# Editing a minibinder against a dual specificity phosphatase

The site on this target, a dual specificity protein phosphatase from Percomorphaceae, mixes hydrophobic helical surface with charged side chains and exposed loop backbone. The problem for a 76-residue minibinder is to cover the nonpolar parts without burying polar groups that lack a partner. All structures and binding outcomes here come from computation, not experiment.

Target: PVEPLNQVWPHLYIGDESAARDVATLSSLGVTHVLNAAAGRGRINTGQQFYSHMEVEYCGVEAADHPEFNLQPFFIPAAQFIDKALRNNGKVFVHCAMGVSRSGALVLAYLMMCQGLSLAEAIAAVRLNRDIGPNSGFLQQLLHLELSLRTEGENPP

Starting binder: MRFFESLTEEEIEELMRRLEKAADRKLEREEKRIEESKGPSPEEAEKVYKGAADYRRLMAEILRRELEYYRERRQQ

Folding the sequences together gives this model.
Amino acid sequence: PVEPLNQVWPHLYIGDESAARDVATLSSLGVTHVLNAAAGRGRINTGQQFYSHMEVEYCGVEAADHPEFNLQPFFIPAAQFIDKALRNNGKVFVHCAMGVSRSGALVLAYLMMCQGLSLAEAIAAVRLNRDIGPNSGFLQQLLHLELSLRTEGENPP
Amino acid sequence: MRFFESLTEEEIEELMRRLEKAADRKLEREEKRIEESKGPSPEEAEKVYKGAADYRRLMAEILRRELEYYRERRQQ
């Protein structure tokens, strides 16, 4: 069984819906930013107002957890949200329903794009602390992202 | 690459073995659930098994590519 919430990188946490609703714990950790990877009607519809008693910035990503869902358009905005928060000494909590697939995939994308890790490195680093596993479609999309990043890194600078 | 750059090749290979083993265990758990008939319909079980198998295949590819990339950079 996966814990409700784990720290997977300095100032960066992944968790499930129960952790997302546990305002006392998030507040005690000093979380300043929440990224909901399972936002939207019929999913986890917390939103900025749910966190109105915390000083947090909220971002919702309306992702479904199945291999056919295209998560790629959200990689850049999610990575930018996380990166901006961490560069400003914030603490980021990224979640979905189970804290395994959608949130895992977005955190891996952040580590690849903003911290320069390969996909293998990012997976290894996160799994030291949390048993994540993006669905196979998300994993394929992350592999595609890696190939793009390696081509860019090898040609320009 | 900052993460792997501080590790020996042996340490990287060990981490990769752990990732591959985790993917194998995921597939084995789904096979066991199917055999025990405790979970979803046969159709749902087939989809879950396929997902775990695809995950294992992709993980193996990711790890193979990373090891090739690491070795090429060390040859330079």

The binder starts with its N-terminal F3 and F4 around target E121, while Y55, L58 and I62 in helix 2 converge on target L139. Each round edits the best design so far and is compared with it.

## Round 1: G51D

Binder G51, in helix 2, only grazes target S136. Next to the starting design, the G51D variant is predicted to bind better, and the edit stays. D51 rests against target N135 and hydrogen-bonds to the backbone and side chain of S136. That serine begins a helix, where free backbone NH groups probably suit a carboxylate.

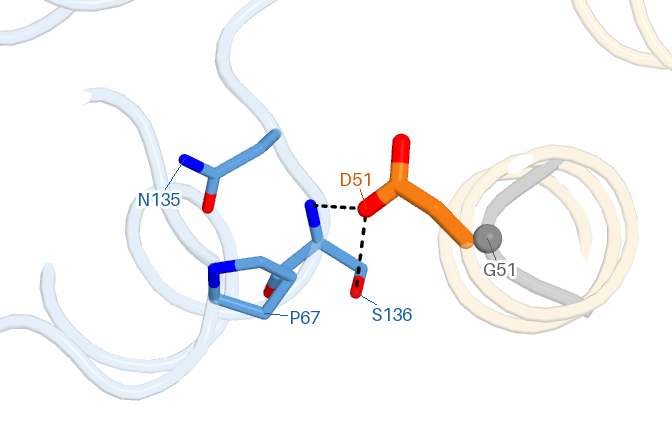
G51D beside target P67, N135 and S136, with the old side chain gray, the new one orange and target residues blue. The close-ups each come from a single predicted structure, whose polar contacts are dashed; some don't hold up in repeat predictions, and the text doesn't count them.

## Round 2: F3M, Y55K, L58Y

Binder F3 touches target A124, A125 and L128, Y55 touches G133 and L139, and L58 touches S136, L139 and Q140. The predicted effect is strongly unfavorable for binding, so the edits are dropped. The complex cannot be modelled reliably. Disturbed hydrophobic packing is plausible, but no single edit can be blamed.

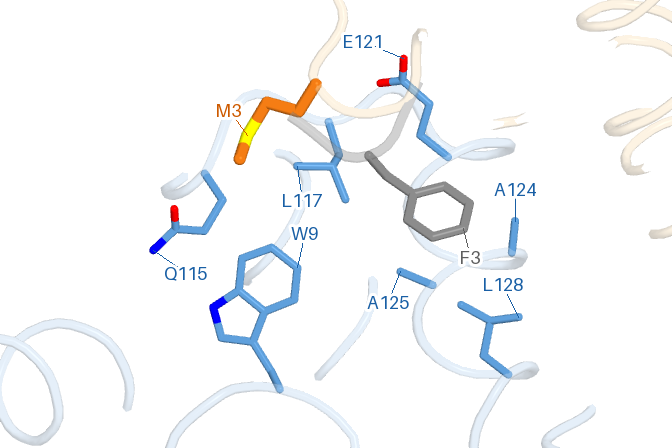
F3M near target E121, A124, A125 and L128.

## Round 3: D51M

Binder D51 contacts target N135 and hydrogen-bonds to S136. The model estimates that D51M greatly diminishes binding, and D51 stays. Methionine lies against target P67, and binder M59 replaces I62 on target L139. Nonpolar contact apparently cannot make up for the lost hydrogen bonds.

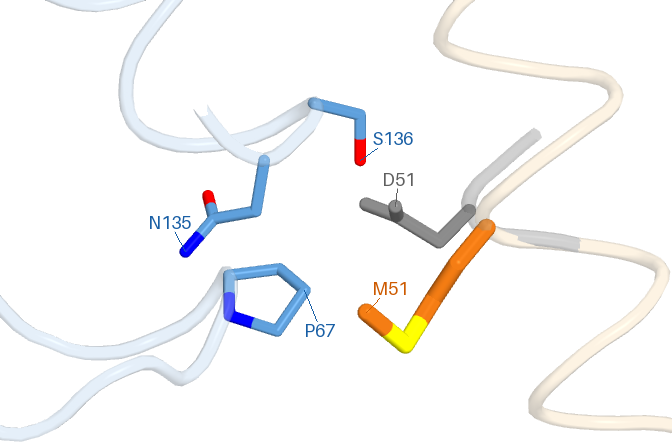
D51M with target P67, N135 and S136.

## Round 4: L58V

Binder L58 lies across target S136, L139 and Q140. Next to the best design so far, the L58V variant is predicted to bind about equally well, and it is not kept. Valine reaches only L139, suggesting that this hydrophobic contact is the one that counts.

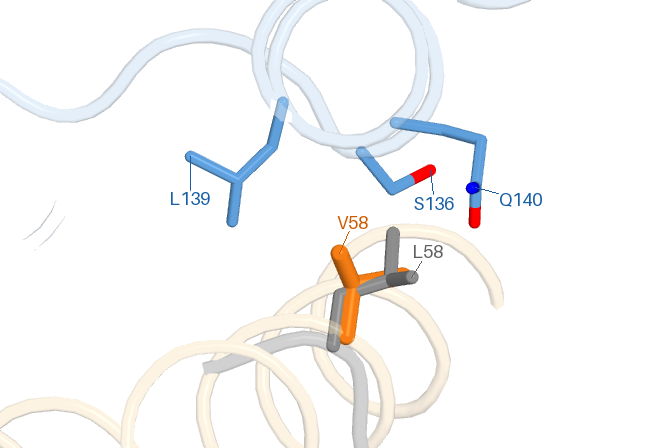
L58V with target S136, L139 and Q140.

## Round 5: K26R

Binder K26, in helix 1, makes no lasting contact with the target. The computed effect of K26R is favorable for binding, and it joins D51. Arginine hydrogen-bonds to the backbone of target G133 and P134. Its broad guanidinium group probably spans these loop carbonyls better than lysine's amine can.

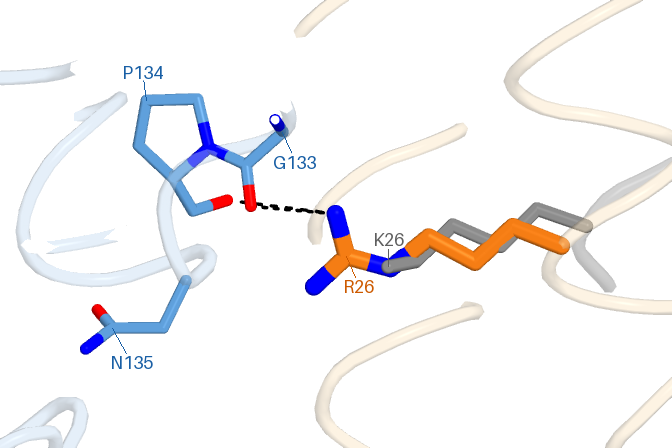
K26R with target G133, P134 and N135.

## Round 6: D51R

Binder D51 sits against target P67 and N135, bonded to S136. The model estimates that D51R sharply weakens binding, so it is discarded. Arginine touches P67 and hydrogen-bonds to target H66, but leaves S136. Binder R26 also loses target P134, and I62 loses L139. A long, positive side chain seems ill suited to the start of this helix.

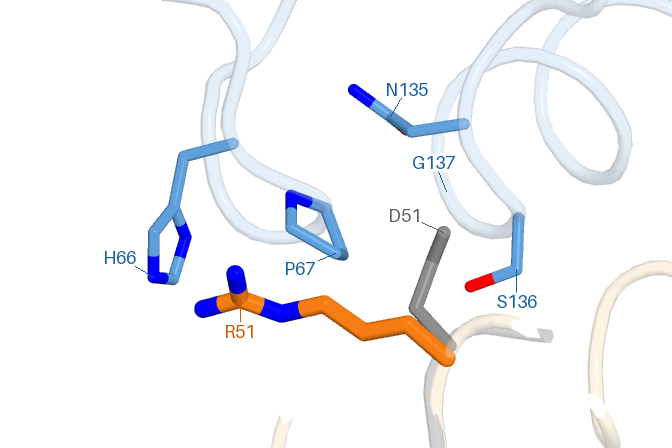
D51R with target H66, P67, N135 and S136.

## Round 7: E10A

Binder E10, in helix 1, has no persistent partner on the target. The E10A variant is predicted to bind about as well as the best design so far, and E10 stays. Alanine finds no partner either, which likely explains the indifference.

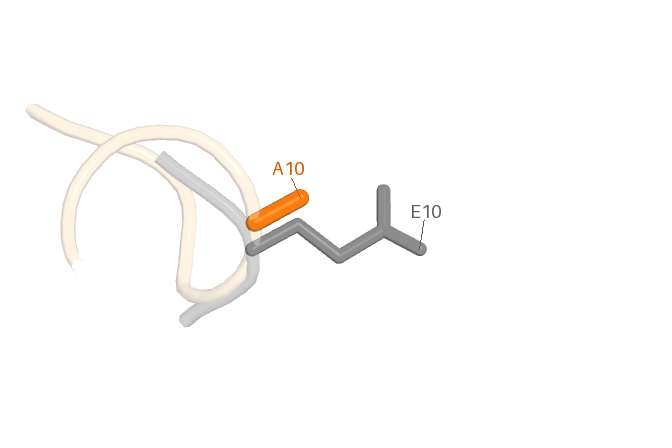
E10A, with no target residue close enough to draw.

## Round 8: R2K, R26H, D51Q

Binder R2, in the N-terminal loop, brushes target L117 and E121. R26 bonds to target G133 and P134, and D51 to S136. The predicted effect is very unfavorable for binding, and none is kept. K2 remains peripheral, H26 disengages, and Q51 retains only target P67. Either loss of hydrogen bonding could be responsible.

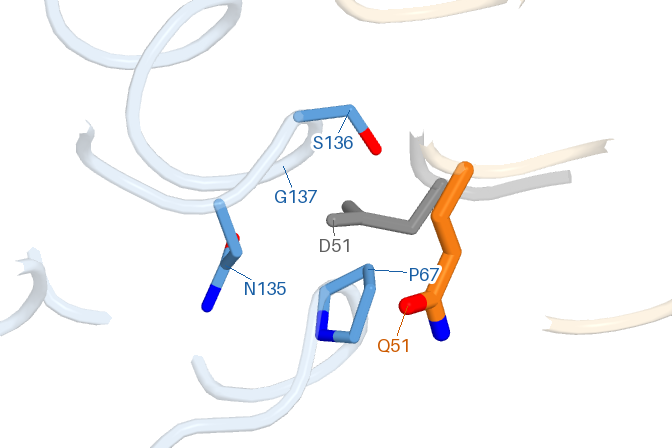
D51Q with target P67, N135 and S136.

## Round 9: F3W

Binder F3 rests on target L117 in the current model. The calculation estimates that F3W leaves binding essentially unchanged, so F3 remains. Tryptophan covers target E121, A124, A125 and L128, with a backbone hydrogen bond to E121. Phenylalanine reaches this patch in other models, so the larger ring may add little.

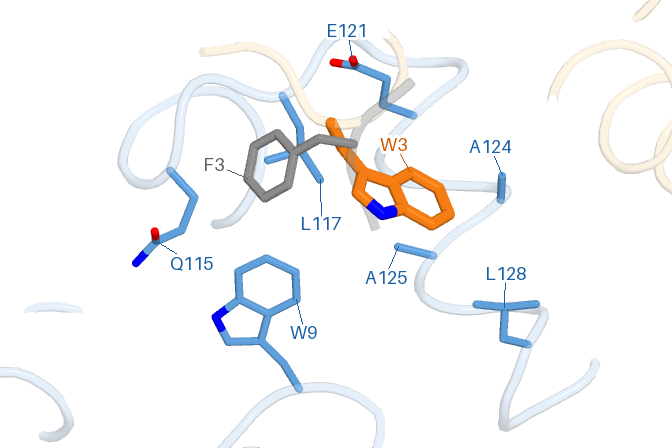
F3W near target L117, E121, A124, A125 and L128.

## Round 10: A22K, I62V, E66D

Binder A22, in helix 1, grazes target R127. In helix 2, I62 touches target L119, A120 and L139, while E66 hydrogen-bonds to S118. Next to the best design so far, this variant is predicted to bind far worse and is dropped. No dependable binding geometry emerges. Shortening I62 or E66 may break contacts, and K22 may repel target R127, but these effects are not separated.

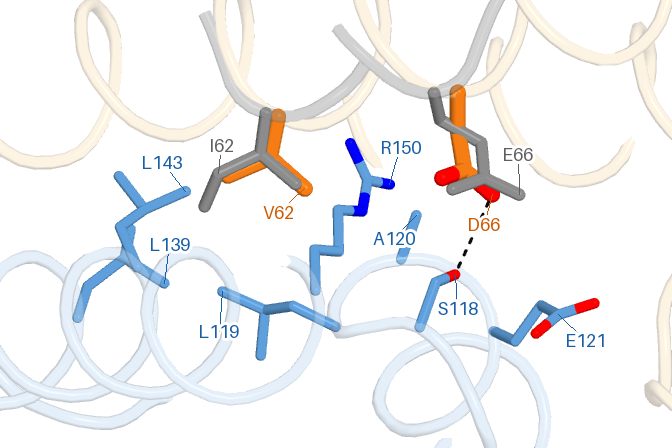
I62V and E66D near target S118, L119, A120 and L139.

## Round 11: R2S

Binder R2 lightly touches target L117 and E121. The computed effect of R2S is roughly neutral for binding, and R2 stays. Serine hydrogen-bonds to E121, perhaps merely trading one weak, exposed interaction for another.

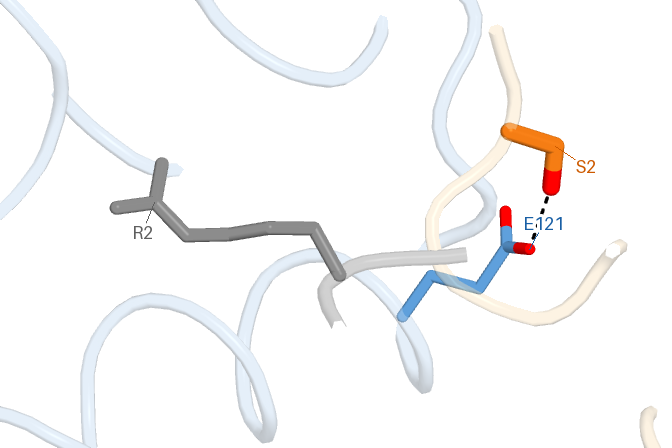
R2S beside target E121, with the old binder superimposed on the new pose.

## Round 12: L58K

Binder L58 contacts target L139 and the polar S136 and Q140. The model estimates that L58K greatly reduces binding, and it is discarded. The binder's placement becomes uncertain. Burying a charge beside L139 is probably too costly.

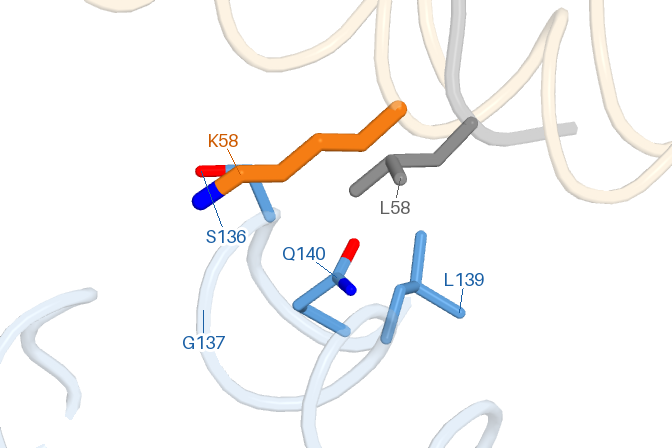
L58K with target S136, L139 and Q140.

## Round 13: L58N

Binder L58 again starts against target S136, L139 and Q140. The L58N variant is predicted to bind much worse than the best design so far, so leucine stays. Asparagine hydrogen-bonds to the target S136 backbone and touches L139 and L143. However, binder F4, R26 and D51 lose contact with target A120, P134 and N135, respectively. With valine tolerated, the position appears to need nonpolar character more than an extra hydrogen bond.

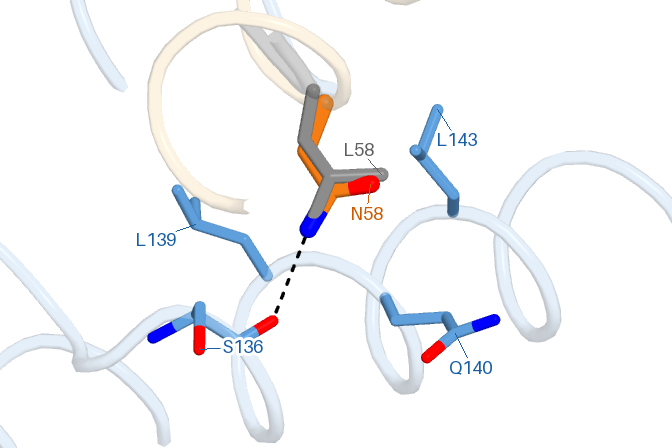
L58N with target S136, L139, Q140 and L143.

## Round 14: D51S

Binder D51 touches target P67 and N135 and bonds to S136. The predicted effect of D51S is strongly unfavorable for binding, and it is not kept. Serine only skims P67 and S136. Although polar, it probably lacks the reach and charge that hold aspartate in place.

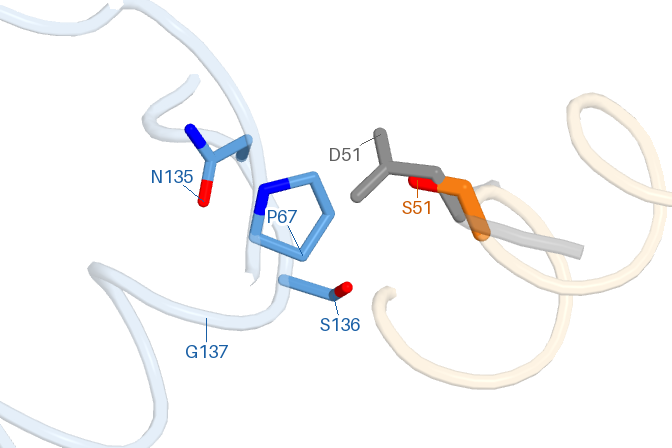
D51S with target P67, N135 and S136.

## Round 15: K38G, D51N, Y69R

Binder K38, in a loop, has no stable target contact. D51 bonds to target S136, and Y69, in helix 2, grazes R150. The model estimates that these edits diminish binding, and they are dropped. G38 stays free, R69 brushes target S118 and E146, and binder R26 loses target P134. N51 preserves the S136 hydrogen bonds, which may explain a milder decline than with other replacements for D51. The missing charge could matter, but the accompanying edits leave that open.

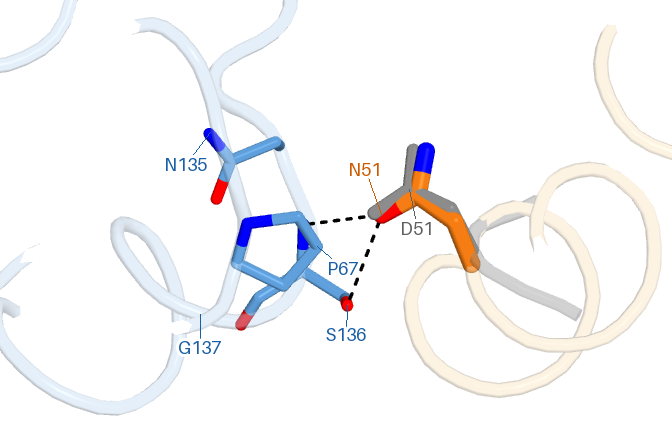
D51N with target P67, N135 and S136.

## Round 16: L7Y, M59L, Y69H

Binder L7, in the N-terminal loop, has no regular target partner. M59, in helix 2, lies on target I123, and Y69 grazes R150. Next to the best design so far, this variant is predicted to bind better, and all three edits are carried forward. Y7 brushes target L128, L59 brushes I123 and L139, and H69 stays marginally against R150. These light contacts neither explain the gain nor identify its source.

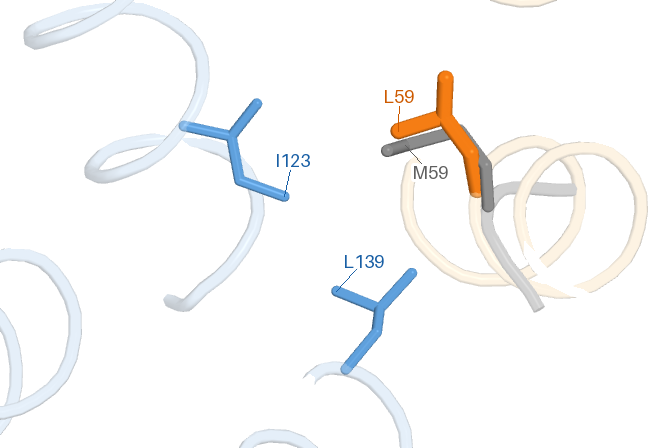
M59L with target I123 and L139.

## Round 17: F3W, F4L, H69R

Binder F3 now touches target L117, E121 and A125, and F4 touches A120, E121 and A124. Both make backbone hydrogen bonds to E121, while H69 grazes target R150. The computed effect is strongly unfavorable for binding, so the edits are discarded. W3 moves to target W9, L4 disengages, and binder L15 meets target A124. R69 presses against the like-charged R150. Since F3W alone is tolerated in an earlier design, losing F4 or adding repulsion is the likelier cause, though neither is isolated.

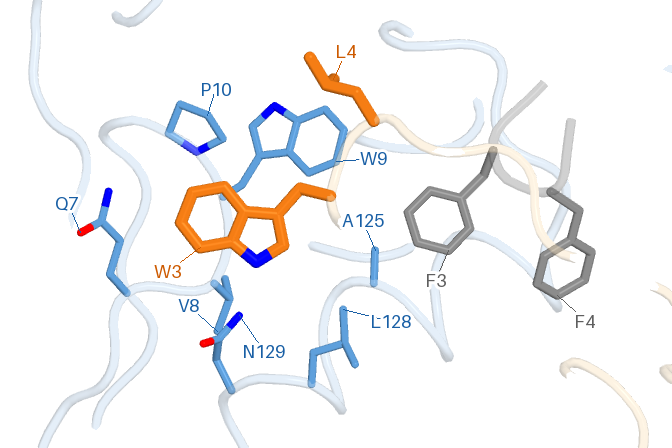
F3W and F4L near target W9, A125 and L128, with the old binder superimposed on the new pose.

## The resulting design

The best design overall carries L7Y, K26R, G51D, M59L and Y69H. It is predicted to bind far better than the start, with a confidently modelled interface.

Final binder: MRFFESYTEEEIEELMRRLEKAADRRLEREEKRIEESKGPSPEEAEKVYKDAADYRRLLAEILRRELEHYRERRQQ

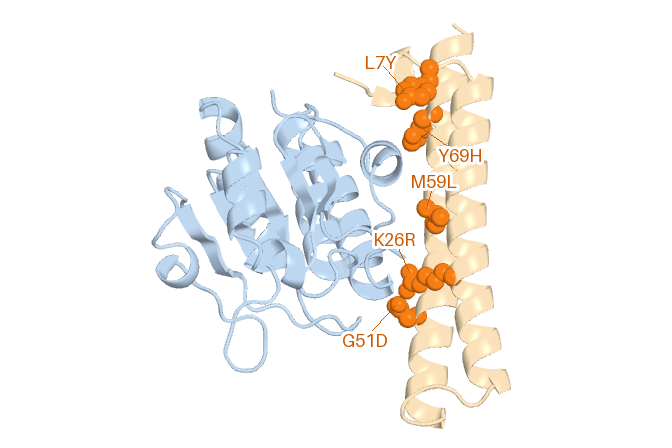
The final complex, with the target pale blue, the binder pale orange and side chains that differ from the start as orange spheres.

## What this target wants

The predictions favor aspartate at binder position 51, hydrogen-bonded to target S136 at the start of its helix. Methionine, arginine and serine each fare far worse there. They also favor arginine over lysine at binder position 26, although its bonds to target G133 and P134 are not among the final model's main contacts.

Around target L139, the predictions favor a hydrophobic cluster of binder Y55, L58 and I62, with leucine or valine at 58 and neither lysine nor asparagine. Binder F3 and F4 cover the target surface around E121, L19 lies on I123, and E66 bonds to S118. Of these, only F3 is edited alone, and it accepts tryptophan. Binder positions 2 and 10 tolerate small replacements.

Above all, the predictions argue against giving up the S136 hydrogen bonds or making position 58 polar, even when the new side chain offers a hydrogen bond of its own.